Redesigning an antibody Fv against a KTSC domain protein

The target was a KTSC domain-containing protein from Scopulibacillus: MNFTTFNKDFSRLESFDTIGYDRQTETLQIIFFDGSKKTYFHVSEQTVFRFLLSENKEAYYENVIDDKFKDDKKARTYTN

The starting antibody Fv was: VH: DVQLQESGPSLVKPSQTLSLTCSVTGDSVTNGRSSWIRKFPGNRLEYMGYVRSEGTIYYNPSLKSRISITRDTSKNQYYLDLNSVTTEDTATYYCANGANEYWGQGTLVTVSA VL: DIVLTQSPATLSVTPGNSVSLSCRASQSVGGLLHWYQQKSHESPRLLIKFATELQSGIPSRFSGSGSGTDFTLSINSVETEDFGMYFCQQLNSKPSTFGGGTKLEIK

Modelled complex:
């Protein structure tokens, strides 16, 4: 899993600054400022690329990742 | 198939609290954001607030501290309380799930003396 | 708050013709914009999510485009069932806000 930490000057970040992605398993991990983590499954590389390029990563996370891919009711496993 | 249904009084007097229930079937209230949205006469829509799957709450600042959104996961329901209503709160109230993918039918609430 | 300006306010069209509806944001909303249809006495129906993604069950004659501040809903070959109100909603900045709507009516 590859991790990227965003520069908060570019990204309007409120809750996290670091994401991890594994292309082979299509697994995305969000690392929050309090040290907690959330893991999302079946996240395409295209979705992650759009996330990396988004103007407001906090809004993208909340409205695209957490709302759309939290179908981890099938695959929620780890975190916290 | 996810369905949402609003319930509560259709008439509320000024200064009272408007209380509505959203009943959800076909999915859990914890599987997505649970929102309240209202439509005023004249077709203006206002996003009132939500509770997220993990329990985080957001309220539109325009409603100040008058609004409360709560849920009961065992009943698969969530609720709107709007305090100290005036005639300006007359609207059709909708509950909505997810990123507003599913909406209830709406319930008209009239605030009148 | 982000203001969404929809134009035109009313659009008259003969069935079979194609139309485009505009939504412009007062500041960038990226791609976080939804389109809704609402007919009289009905709840809003999600048509397009995140600017370009067609919602399941929506006919392919509907499409969305744009990013940032300028967004378009296109209806190819309008059918009589398409008449009604159309709203945009931004989800980029809190509070989420809606446009004032475009009424699509028969010419």

Binder residues are marked HC (heavy chain) or LC (light chain), and unmarked residues are the target's. Numbering is sequential along each chain, not by an antibody scheme. All structures and changes in binding were computed, and none was checked by experiment.

The starting site centred on an acidic helical stretch. Glu62 was met by HC Tyr50 and LC Lys94, Asn63 by HC Arg33 and LC Leu91, Asp66 by HC Arg52, and Asp67 by the backbone of HC Ala99. LC Leu32 lay against Ala59, and LC Phe50 against Asn63 and Val64. Each variant was compared with the parent, meaning the best design up to that point.

The variant HC p.Asn31Ser/p.Gly32Tyr with LC p.Phe50Gly ranked worse than the parent. The two HC residues had only grazed the target near Lys70, whereas LC Phe50 had covered part of the helix. Losing that ring was a plausible cost, but the variant could not be placed reliably, and the replacements were not separated.

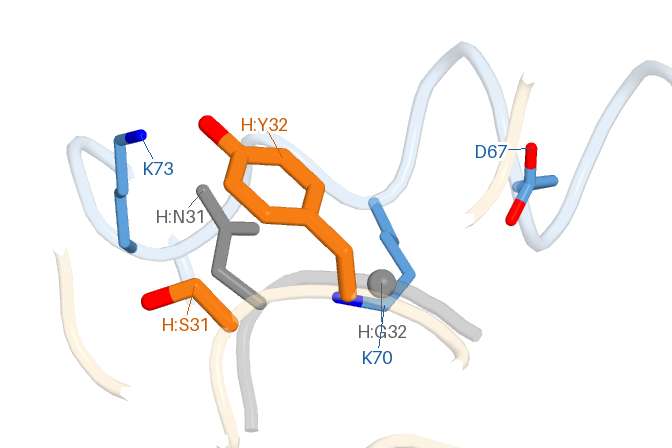
HC p.Asn31Ser/p.Gly32Tyr laid onto the parent's pose near Asp67, Lys70 and Lys73, with old side chains gray, new ones orange and target residues blue. In every panel, a dashed line is a polar contact in that particular model; the description keeps to bonds found in a majority of the models.

HC p.Asn31Asp was predicted to be neutral, so the parent stayed. Where the asparagine had brushed Lys70, the aspartate made a backbone hydrogen bond to it and a salt bridge with Lys74. An ion pair with a loop lysine may barely repay the cost of shedding water.

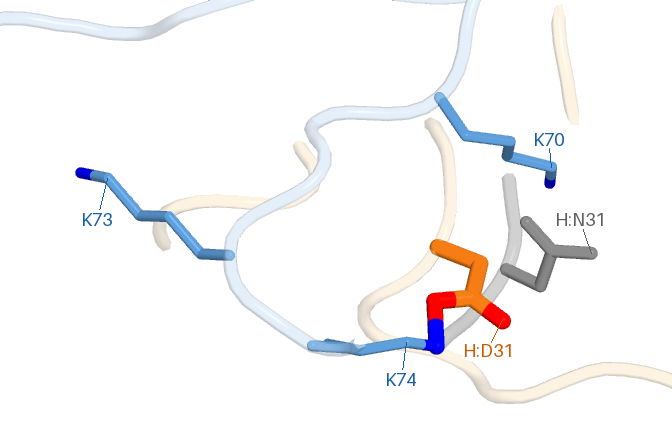
HC p.Asn31Asp beside Lys70, Lys73 and Lys74.

HC p.Arg33Trp scored far below the parent. The arginine had hydrogen-bonded to Asn63, and with tryptophan no dependable binding mode emerged. A rigid, uncharged indole was probably a poor substitute for a flexible cation facing an acidic helix.

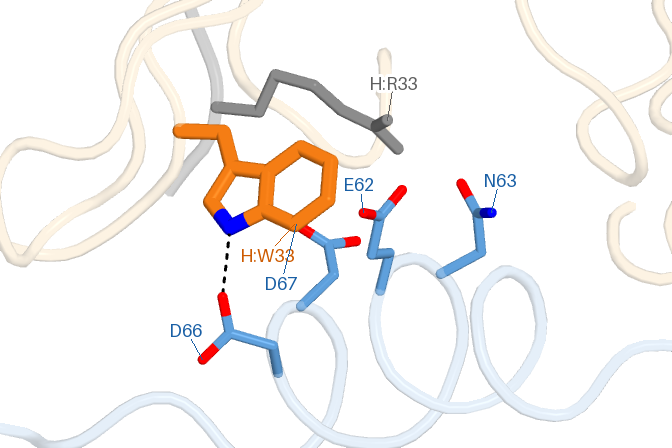
HC p.Arg33Trp with Glu62, Asn63, Asp66 and Asp67.

LC p.Leu91Glu was predicted to be strongly deleterious. The leucine had rested its side chain on Asn63 while hydrogen-bonding to it through the backbone. The variant's placement was uncertain, but a carboxylate here would presumably be costly to bury, especially near the target's own acids.

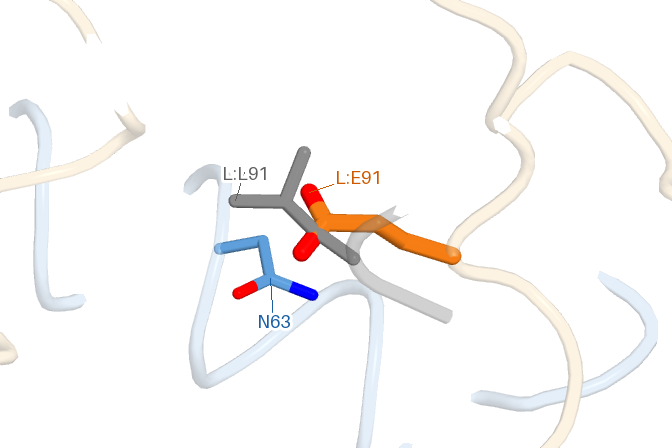
LC p.Leu91Glu next to Asn63.

Combining HC p.Arg33Trp with LC p.Ser28Pro/p.Asn92Gly also ranked far worse, and gave no trustworthy complex. In the parent, LC Ser28 had hydrogen-bonded to Glu55, and the backbone of LC Asn92 to Asn56. Since the tryptophan had been damaging alone, little could be concluded about the LC replacements.

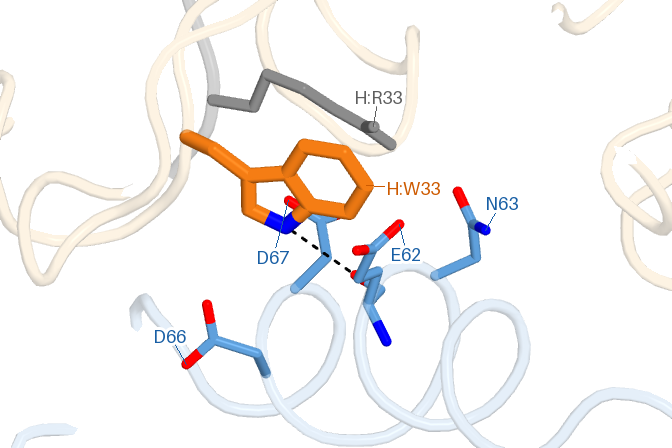
The HC p.Arg33Trp replacement of this variant, near Glu62, Asn63, Asp66 and Asp67.

LC p.Leu32Phe ranked better and became the parent. Leucine had reached only Ala59, while the ring also lay against Tyr60 and Asn63, and that broader cover of the helix likely explained the gain. The binder shifted too: HC Arg52 exchanged its salt bridge with Asp66 for one with Glu58 and a hydrogen bond to Ser15, and LC Ser28 let go of Glu55.

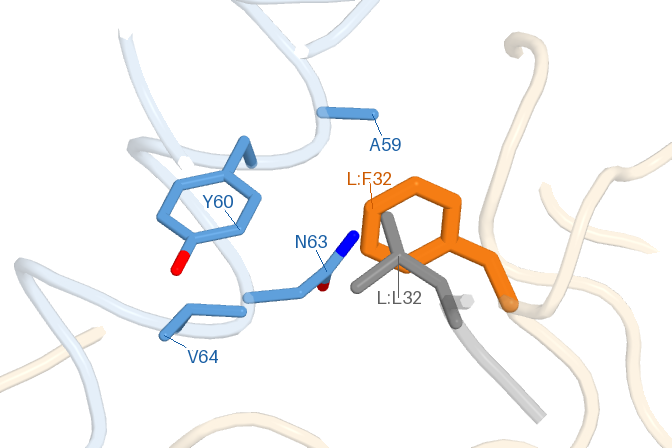
LC p.Leu32Phe with Ala59, Tyr60, Asn63 and Val64.

HC p.Ser53Asp with LC p.Phe32Met/p.Leu91Gln scored far below this parent. It removed the new ring, made the LC Leu91 position polar, and put an acid where HC Ser53 had hydrogen-bonded to Lys38 and Asp66. Any of these could have hurt, and the model was too uncertain to show new contacts.

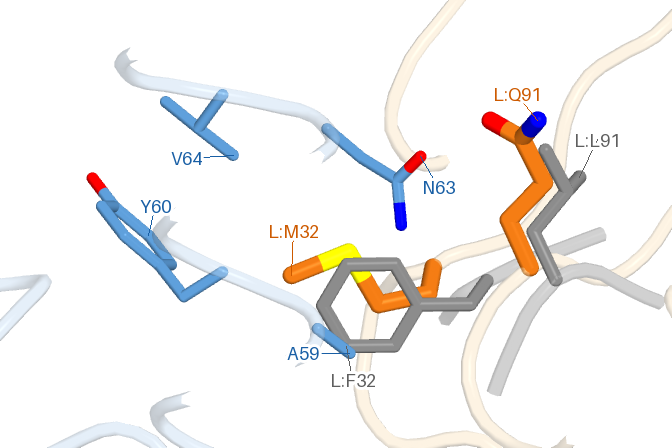
LC p.Phe32Met/p.Leu91Gln beside Ala59, Tyr60, Asn63 and Val64.

HC p.Ser53Lys/p.Glu54Ala/p.Ala99Ser was predicted to be beneficial and was carried forward. In a shifted pose, HC Lys53 lay along Asp66, hydrogen-bonded to the backbones of Asp66 and Phe69, and paired with Asp71. HC Glu54 had sat close to the like-charged Asp66, whereas alanine touched Ala75. HC Ser99 still hydrogen-bonded to Asp67, and both HC Arg33 and HC Arg52 reached the backbone of Glu62. A more positive CDR-H2 loop probably suited this acidic patch, although no single replacement could be credited.

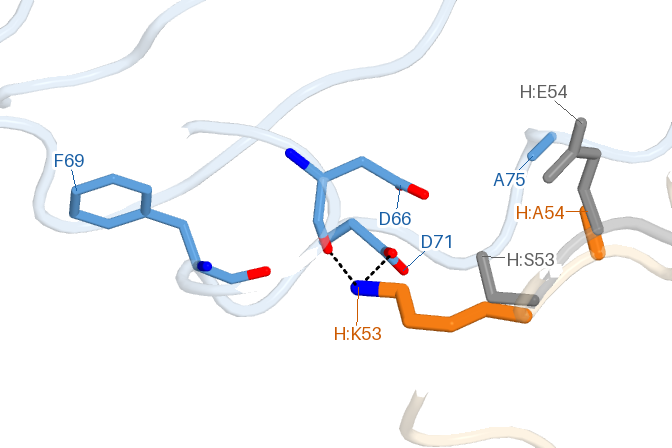
HC p.Ser53Lys/p.Glu54Ala with Asp66, Phe69, Asp71 and Ala75, the old binder laid onto the new pose.

The charge reversal HC p.Lys53Asp ranked far worse. Aspartate found a salt bridge with Lys38, but gave up the lysine's contacts and sat near Asp66. The binder moved, and HC Arg33 and HC Arg52 lost the Glu62 backbone. This supported the idea that the position suited a cation far better than an acid.

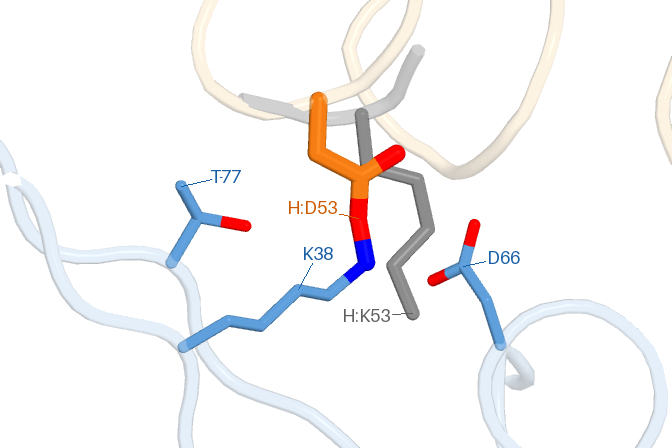
HC p.Lys53Asp near Lys38, Asp66 and Thr77, the old binder laid onto the new pose.

For LC p.Phe32Pro, the prediction was strongly deleterious, with no well-defined placement on the target. Proline could hardly span Ala59, Tyr60 and Asn63 as phenylalanine had, and it may also have distorted CDR-L1.

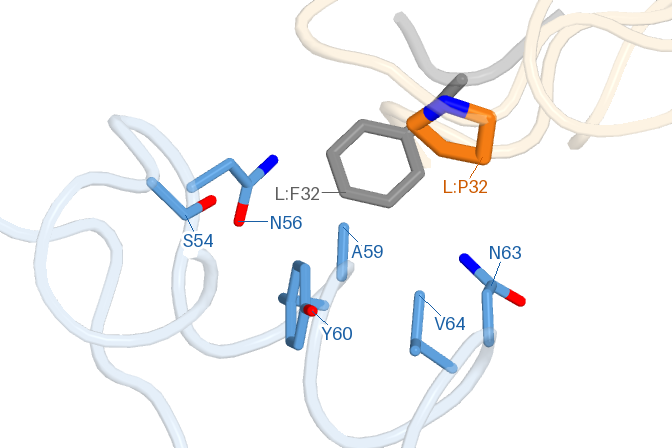
LC p.Phe32Pro laid onto the parent's pose, near Asn56, Ala59, Tyr60 and Asn63.

HC p.Arg52Phe with LC p.Phe50Val/p.Ser93Ala scored far below the parent. HC Arg52 had by then formed salt bridges with Glu62, Asp66 and Asp67, while phenylalanine, in an altered pose, settled against Ser15 and Tyr61. LC Val50 kept only a glancing contact with Asn63, and LC Ala93 grazed Arg12 as the serine had. Lost charge pairing and thinner cover of the helix were both likely costs.

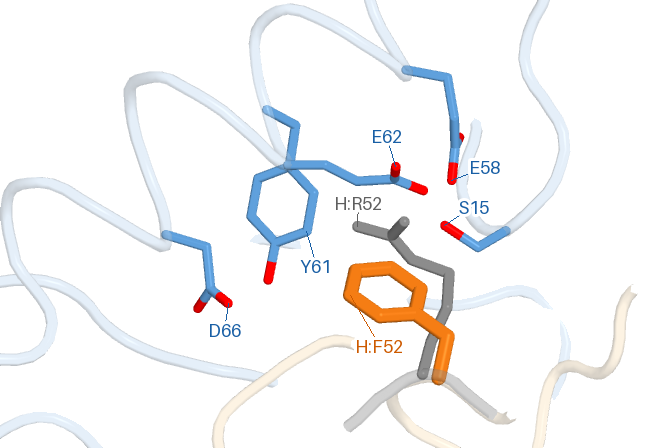
HC p.Arg52Phe with Ser15, Glu58, Tyr61, Glu62 and Asp66, the old binder laid onto the new pose.

LC p.Leu33Phe scored above the parent and was kept. Neither side chain touched the target consistently, so direct contacts did not explain the result. Elsewhere, HC Ala54 and HC Thr56 gained main-chain hydrogen bonds with Arg76 in the target's C-terminal tail, while HC Ser99 lost its bond to Asp67. Repacking within the Fv was one possible cause.

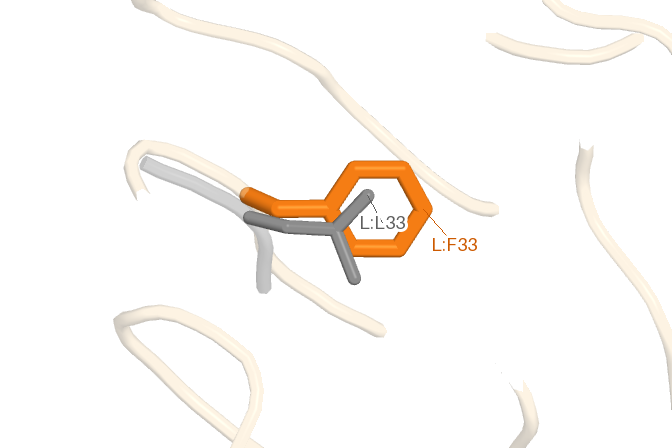
LC p.Leu33Phe, with no target residue near enough to draw.

HC p.Tyr50Phe/p.Ile57Arg/p.Tyr58Gln ranked far worse. HC Phe50 lacked the hydroxyl for bonding to Glu62. HC Ile57 had paired its backbone with those of Tyr78 and Asn80 and leaned on Thr79, but arginine made no lasting contact. HC Gln58 still touched Asn80. The damage probably came from releasing Glu62, the tail or both, and HC Arg52 also lost its hold on Asp66.

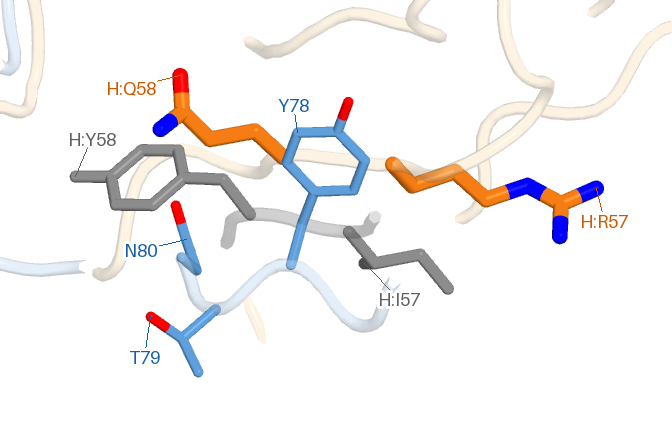
HC p.Ile57Arg/p.Tyr58Gln alongside Tyr78, Thr79 and Asn80.

HC p.Arg33Met with LC p.Asn92Thr/p.Ser93Glu was predicted to be strongly deleterious, and its orientation was unresolved. HC Arg33 had engaged Glu62, Asn63 and Asp67 through polar interactions that a methionine side chain could not supply. LC Asn92 and LC Ser93 had hydrogen-bonded to Asn56 and Arg12 respectively. The result fitted a need for the arginine without isolating it.

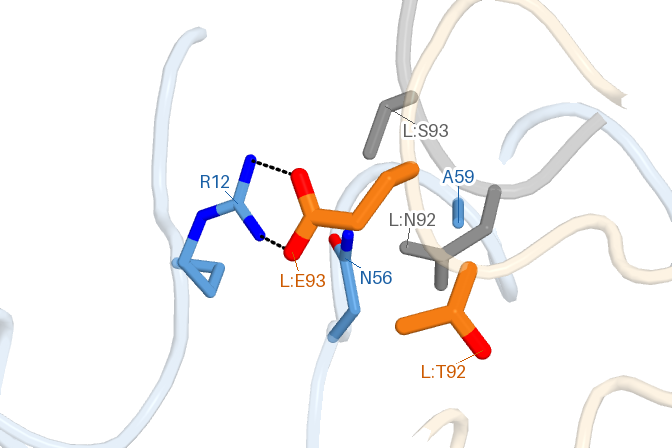
LC p.Asn92Thr/p.Ser93Glu with Arg12, Asn56 and Ala59.

HC p.Thr30Tyr/p.Arg52His/p.Ala54Arg likewise scored far below the parent. As the pose changed, HC Tyr30 lost the threonine's backbone bond to Lys73, and HC His52 held Asp66 but not Glu62 or Asp67. HC Arg54 paired with Asp66, yet approached the like-charged Lys38 and gave up alanine's fit against Ala75 and Arg76. Positive charge apparently had to be in the proper place on this loop.

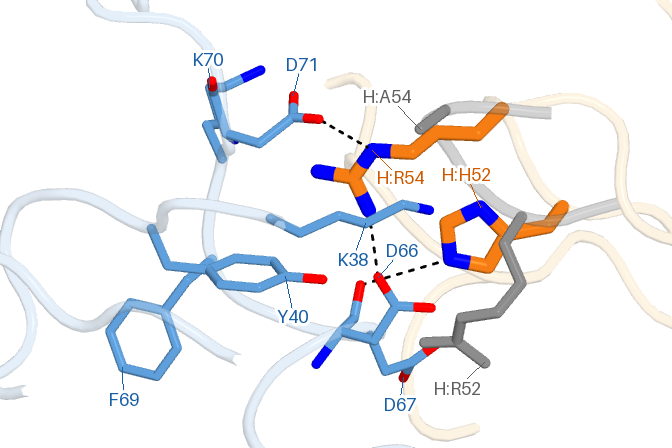
HC p.Arg52His/p.Ala54Arg among Lys38, Tyr40, Asp66, Asp67 and Asp71.

HC p.Gly32Lys/p.Thr56Ile/p.Asn100Leu ranked better and was adopted. HC Ile56 gave up the threonine's side-chain hydrogen bond but kept the main-chain pairing with Arg76, and now rested on Arg76 as well as Tyr78. HC positions 32 and 100 had no persistent target contact before or after, while HC Arg33 gained a salt bridge with Glu62. Added packing on the tail was a reasonable explanation, though the other replacements might have acted indirectly.

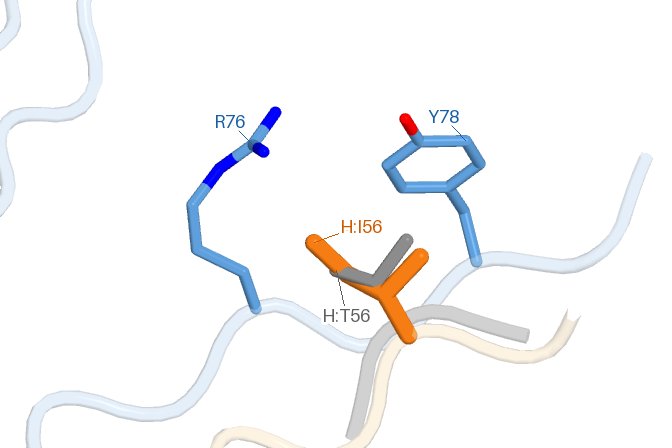
HC p.Thr56Ile beside Arg76 and Tyr78.

That variant was the best overall, ranking far better than the start, with a confidently predicted interface. It carried HC p.Gly32Lys/p.Ser53Lys/p.Glu54Ala/p.Thr56Ile/p.Ala99Ser/p.Asn100Leu and LC p.Leu32Phe/p.Leu33Phe.

Its sequence was: VH: DVQLQESGPSLVKPSQTLSLTCSVTGDSVTNKRSSWIRKFPGNRLEYMGYVRKAGIIYYNPSLKSRISITRDTSKNQYYLDLNSVTTEDTATYYCANGSLEYWGQGTLVTVSA VL: DIVLTQSPATLSVTPGNSVSLSCRASQSVGGFFHWYQQKSHESPRLLIKFATELQSGIPSRFSGSGSGTDFTLSINSVETEDFGMYFCQQLNSKPSTFGGGTKLEIK

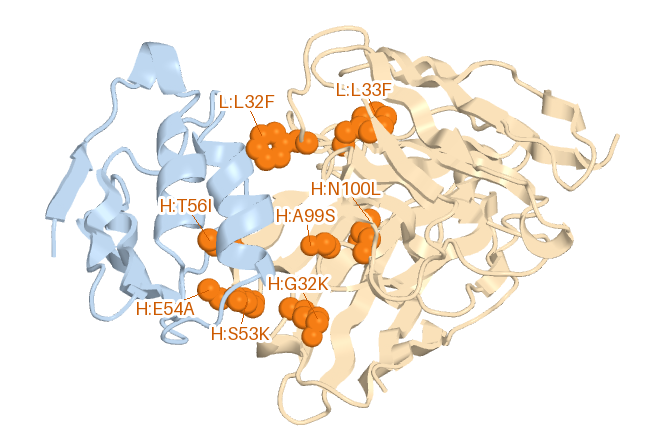
The whole final complex, with the target pale blue, the binder pale orange and side chains that differ from the start as orange spheres.

The predictions favored a binder that met the acidic face of the helix, Glu62, Asp66 and Asp67, with long cationic side chains: HC Arg33, HC Arg52 and HC Lys53, supported by HC Tyr50 and LC Lys94. Over Ala59, Tyr60, Asn63 and Val64 they favored broad nonpolar cover from LC Phe32, LC Phe50 and LC Leu91, with LC Phe33 apparently helping indirectly. Along the tail, from Ala75 to Asn80, they favored backbone pairing with CDR-H2, which carried a small residue at HC 54 and β-branched hydrophobic ones at HC 56 and HC 57, although those preferences came only from combined replacements.

The clearest things to avoid, each predicted from a single replacement, were an acid at HC 53 or LC 91, tryptophan at HC 33 and proline at LC 32. Every variant that gave up HC Arg52 or shrank LC Phe50 also ranked worse, always in company with other changes.